Client: My target is a DUF551 domain-containing protein: MSDWQDIATAPLDGTEILLASIGQTFDGVPVPPRVTLGHYTVGDELLRDAGDCGGACRCPEYEEIEPFWMSWDGGFTDENPPTHWQPLPAPPTE

The starting design is an antibody Fv: VH: QVQLVQSGAEVKKPGASVKVSCKASGYTFTDYNIHWVRQAPGQGLEWMGYIFPKYGLAKYNEKFKGKATMTSDTSASTAYMELSSLRSDDTAVYYCARIDGGTKGALGYWGQGTTVTVSS VL: DIVMTQSPSTLSASVGDRVTITCKASQSILDFLAWYQQKPGKAPKLLISDASTLQSGVPSRFSGSGSGTEFTLTISSLQPDDFATYFCQQAYTKTITFGQGTKLEIK

How does it sit?

Consultant: It centers on target Trp72, with each chain numbered sequentially. Heavy His35, Trp47, Tyr50 and Ile99 and light Ala91 and Ile96 surround that residue. Nearby, heavy Phe52 covers target Phe68, Met70, Gly74 and Gly75, and heavy Lys59 forms a salt bridge with target Glu45. All structures and binding outcomes here are computed, not measured.

Client: What does mutating heavy Ile99 to Lys do?

Consultant: Predicted affinity decreases. Isoleucine rests against target Trp72 and Asp73, whereas the lysine variant cannot be placed reliably. Burying a charge beside the tryptophan may cost more than the nearby aspartate can repay.

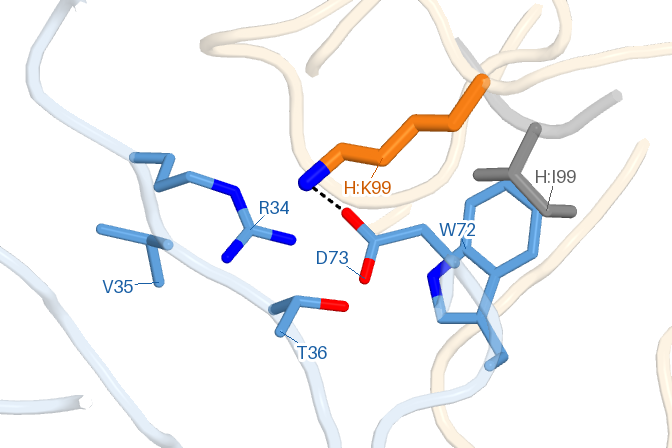
Heavy Ile99 to Lys, with the old side chain gray, the new one orange and target residues, including Trp72 and Asp73, blue. Throughout, dashed lines are the polar contacts of just the one model drawn; the discussion ignores those that don't recur across predictions.

Client: And light Lys94 to Met?

Consultant: This is expected to reduce affinity. Lysine only grazes target Gly14, Glu16 and Trp72, and the variant has no dependable pose, so the contacts leave the loss unexplained.

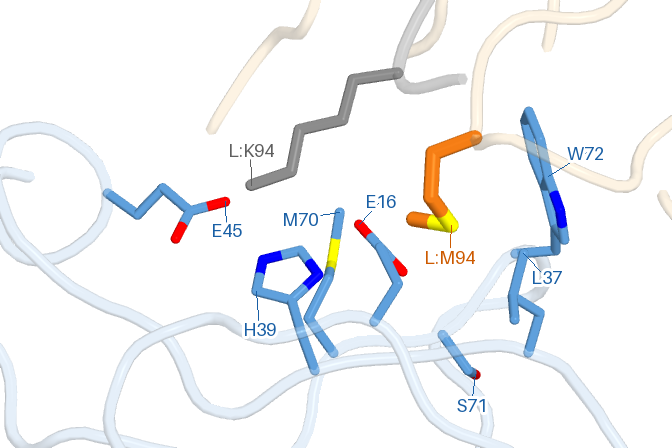
Light Lys94 to Met, with target residues including Glu16 and Trp72.

Client: What about light Thr95 to Ile?

Consultant: Predicted affinity is essentially unchanged. Either side chain only brushes target Trp72. The starting design remains the template, the best design so far, on which each variant is built.

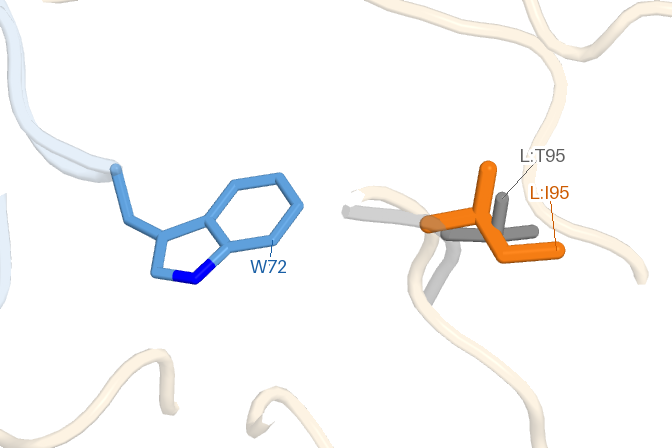
Light Thr95 to Ile, with target Trp72.

Client: How does heavy Tyr32 to Lys fare?

Consultant: It is expected to enhance affinity, and this variant becomes the template. Tyrosine simply lies against target Asp73, while lysine forms a salt bridge with it, apparently outweighing the like charge of nearby target Arg34. Elsewhere, heavy Lys104 gains contact with target Val35, and heavy Leu57 loses target Phe68.

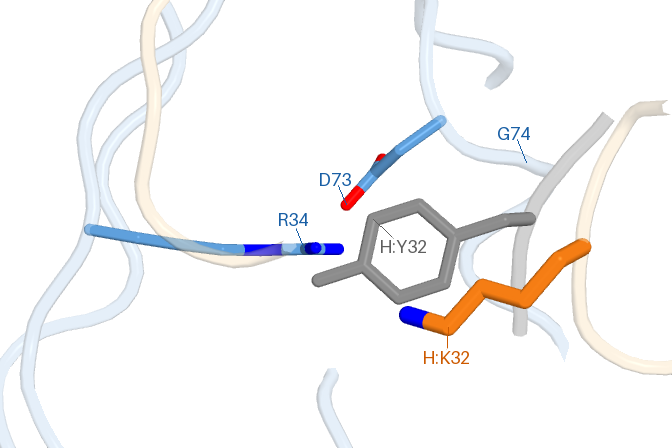
Heavy Tyr32 to Lys, with target Arg34, Asp73 and Gly74.

Client: And light Ile96 to Met?

Consultant: Predicted affinity holds about level, so the template keeps isoleucine. Both hydrophobic side chains press against target Trp72, suggesting that either can line its pocket. A new backbone hydrogen bond from heavy Tyr55 to target Arg48 brings no evident benefit.

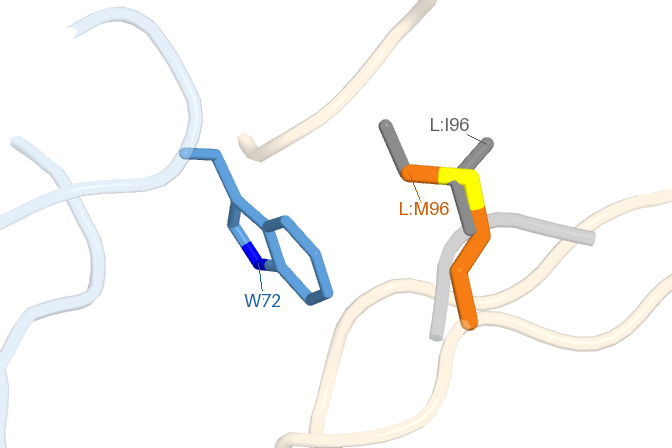
Light Ile96 to Met, with target Trp72.

Client: What happens with light Thr95 to Pro?

Consultant: Predicted affinity increases greatly, and proline joins the template. Threonine hardly reaches target Trp72, and proline has no lasting target contact. However, light Lys94 now meets target Trp72, light Tyr92 meets target Leu18, and heavy Lys32 settles against target Asp73. Proline restricts the backbone and may hold light CDR3 in a shape that positions its neighbors better.

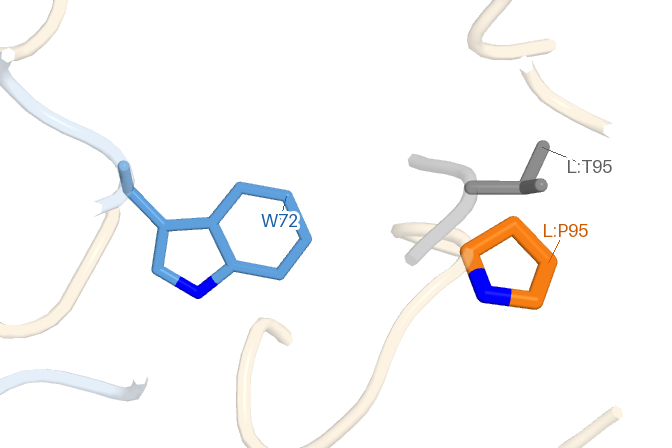
Light Thr95 to Pro, with target Trp72.

Client: What about heavy His35 to Ile?

Consultant: That is expected to reduce affinity sharply. Histidine both lies against target Trp72 and hydrogen-bonds to its backbone. Isoleucine cannot make that bond and scarcely reaches the residue. Heavy Lys32 also loses its packing and salt bridge with target Asp73, and a new bridge between light Lys94 and target Glu16 evidently fails to compensate.

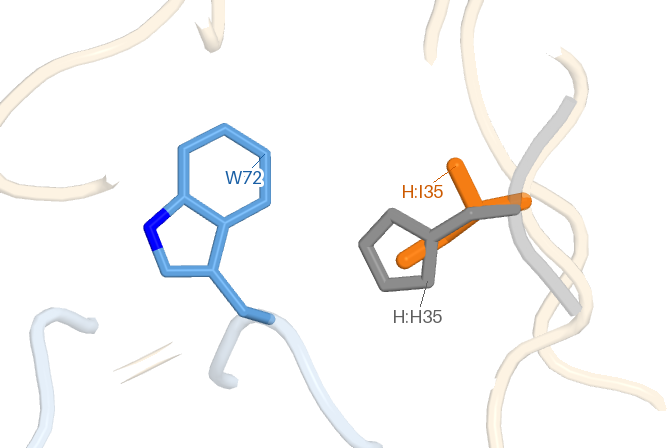
Heavy His35 to Ile, with target Trp72.

Client: And heavy Phe52 to Ala?

Consultant: A large decrease in predicted affinity follows. The ring spans target Phe68, Met70, Gly74 and Gly75, while alanine just skims target Met70. Glycines leave the backbone accessible to a flat ring, and a methyl group probably leaves that surface uncovered.

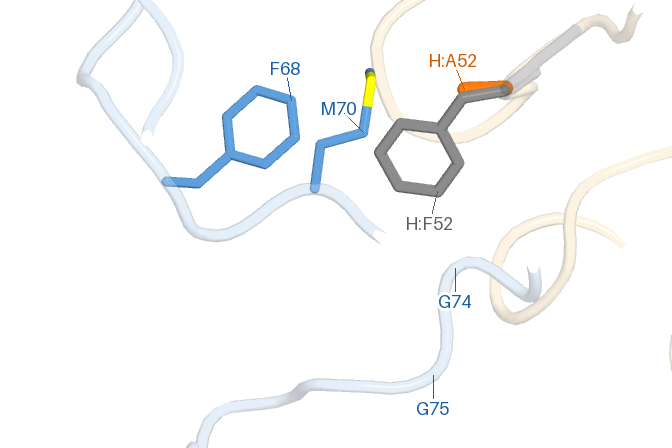
Heavy Phe52 to Ala, with target Phe68, Met70, Gly74 and Gly75.

Client: What if heavy Lys32 goes back to Tyr?

Consultant: Predicted affinity decreases steeply. Tyrosine still touches target Asp73, but the salt bridge is gone, and light-chain contacts shift around target Leu18, Leu37 and Pro89. The charge appears to matter with light Pro95 in place too.

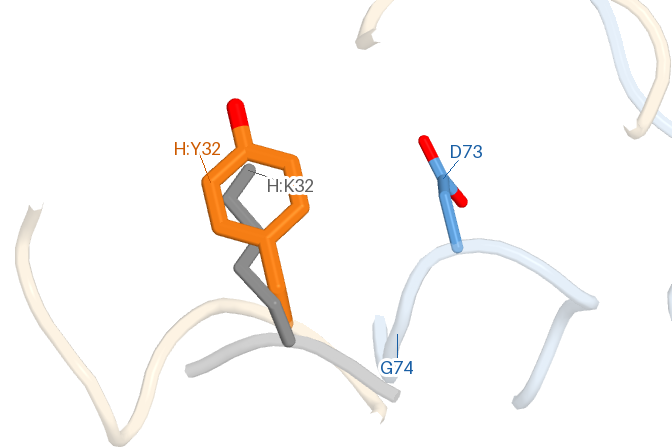
Heavy Lys32 to Tyr, with target Asp73 and Gly74.

Client: And heavy Lys32 to Gln?

Consultant: This mutation is expected to reduce affinity. Glutamine trades the salt bridge for faint contact with target Asp73 and Gly74, although heavy Lys54 picks up target Thr77. A long, polar side chain seems insufficient without the positive charge.

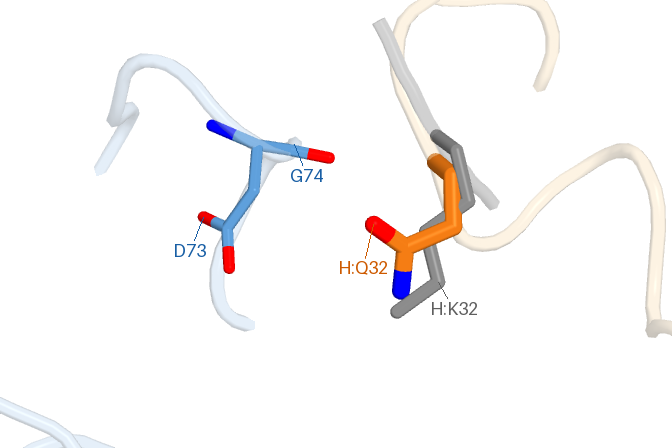
Heavy Lys32 to Gln, with target Asp73 and Gly74.

Client: How about light Tyr92 to Trp?

Consultant: Predicted affinity decreases greatly. Tyrosine lies across target Leu18, Leu88 and Pro89, but tryptophan keeps only Leu88, so the larger ring probably fits this nonpolar patch poorly. Heavy Lys32 also loses packing against target Asp73, while heavy Lys54 gains packing and a hydrogen bond with target Thr77.

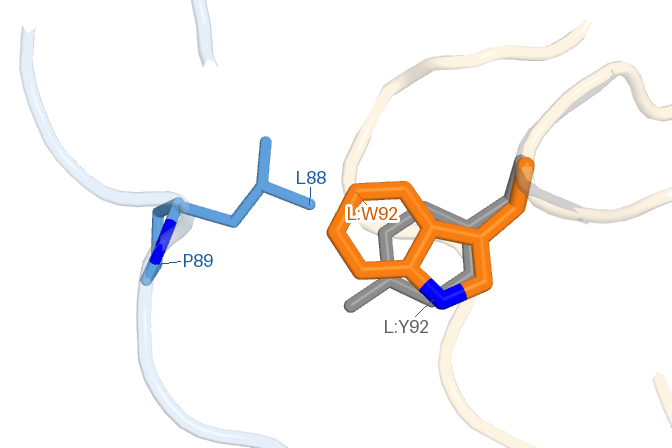
Light Tyr92 to Trp, with target Leu88 and Pro89 and the old binder laid onto the new pose.

Client: What does heavy Lys104 to Pro do?

Consultant: It is expected to reduce affinity. Lysine leans on target Val35, whereas proline only grazes target Val35 and Thr36. Proline may lack the reach, or may bend heavy CDR3 unfavorably.

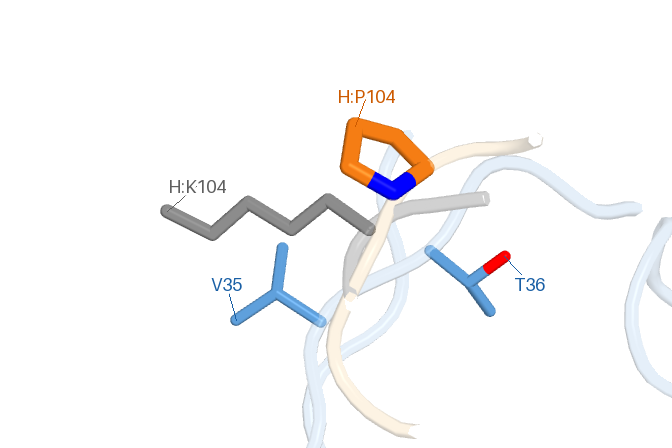
Heavy Lys104 to Pro, with target Val35 and Thr36.

Client: And heavy Lys104 to Glu?

Consultant: Little changes in predicted affinity, and lysine stays. Glutamate keeps the contact with target Val35 despite the reversed charge, suggesting that reach or flexibility matters more here.

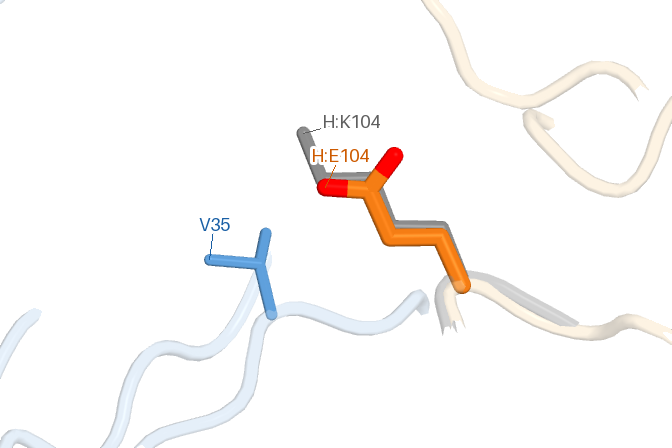
Heavy Lys104 to Glu, with target Val35.

Client: What about heavy Leu57 to Phe?

Consultant: Predicted affinity decreases. Leucine touches target Glu45 and Met70, and phenylalanine adds target Thr41, Ile65 and Phe68. Yet heavy Tyr55 loses target Ile65, and light Tyr92 loses target Leu18 and Pro89. The extra bulk may improve local contact at the expense of the overall fit.

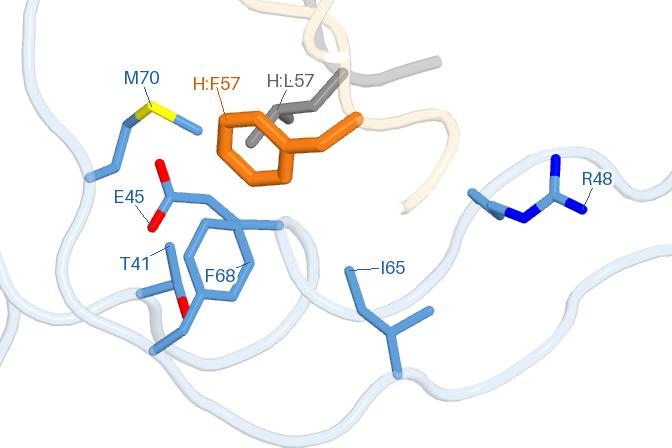
Heavy Leu57 to Phe, with target residues including Thr41, Glu45, Ile65, Phe68 and Met70.

Client: How does light Leu30 to Glu fare?

Consultant: It is expected to enhance affinity and enters the template. Leucine only brushes target Leu18, and glutamate is similarly marginal against target Leu18 and Gln86. Light Lys94 gains contact with target Glu16. A polar residue may suit this edge of the interface, but its own contacts do not explain the gain.

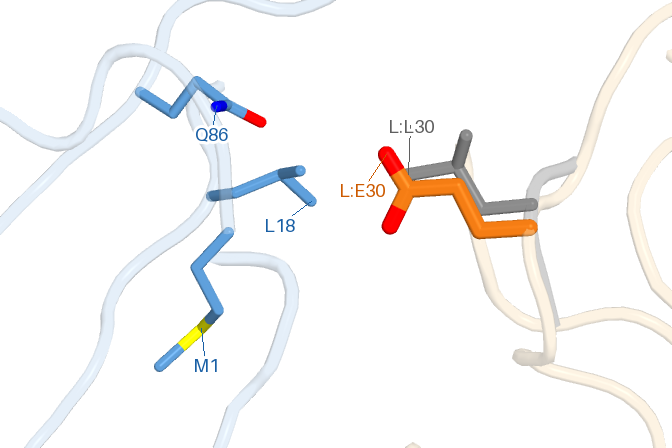
Light Leu30 to Glu, with target Met1, Leu18 and Gln86.

Client: And heavy Phe52 to Ile?

Consultant: Predicted affinity decreases sharply. Phenylalanine covers target Phe68, Met70, Gly74 and Gly75, while the variant has no trustworthy pose to compare. Together with the alanine result, this suggests that the patch needs a broad ring as well as hydrophobicity.

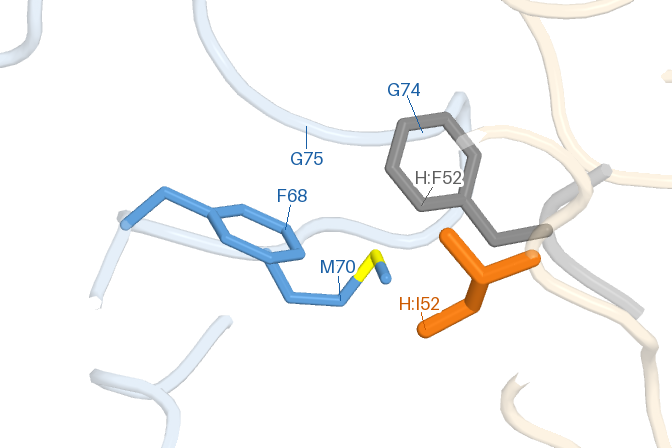
Heavy Phe52 to Ile, laid onto the earlier design's pose, with target Phe68, Met70, Gly74 and Gly75.

Client: Which design is best overall?

Consultant: The one carrying heavy Tyr32 to Lys, light Thr95 to Pro and light Leu30 to Glu: VH: QVQLVQSGAEVKKPGASVKVSCKASGYTFTDKNIHWVRQAPGQGLEWMGYIFPKYGLAKYNEKFKGKATMTSDTSASTAYMELSSLRSDDTAVYYCARIDGGTKGALGYWGQGTTVTVSS VL: DIVMTQSPSTLSASVGDRVTITCKASQSIEDFLAWYQQKPGKAPKLLISDASTLQSGVPSRFSGSGSGTEFTLTISSLQPDDFATYFCQQAYTKPITFGQGTKLEIK

Its predicted affinity is far higher than the starting design's, with moderate confidence in the modelled interface.

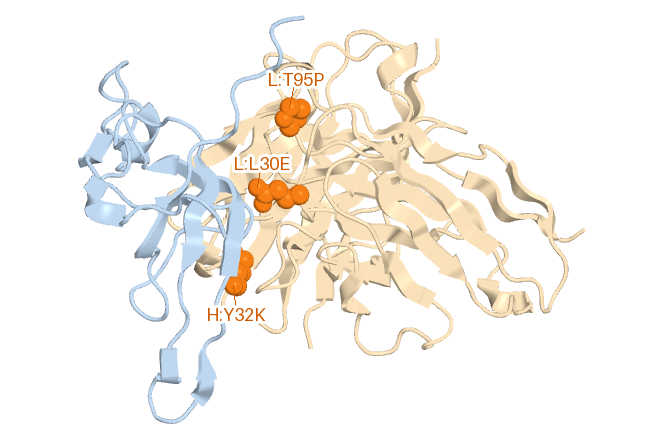
The whole final complex, with the target pale blue, the binder pale orange and side chains that differ from the start as orange spheres.

Client: So what does this target want from a binder?

Consultant: The predictions favor a largely hydrophobic pocket around target Trp72, with heavy His35 supplying a hydrogen bond to the target backbone, isoleucine at heavy 99, and isoleucine or methionine at light 96. Around it, they favor a positive charge at heavy 32 for target Asp73, phenylalanine at heavy 52 for the patch around target Met70, and tyrosine at light 92 for target Leu18, Leu88 and Pro89. Proline at light 95 and glutamate at light 30 help, probably indirectly, while heavy 104 accepts a long side chain of either charge.

They disfavor lysine at heavy 99, methionine at light 94, proline at heavy 104, and larger rings at heavy 57 or light 92. They also warn against giving up the charge at heavy 32, the histidine at heavy 35 or the aromatic ring at heavy 52.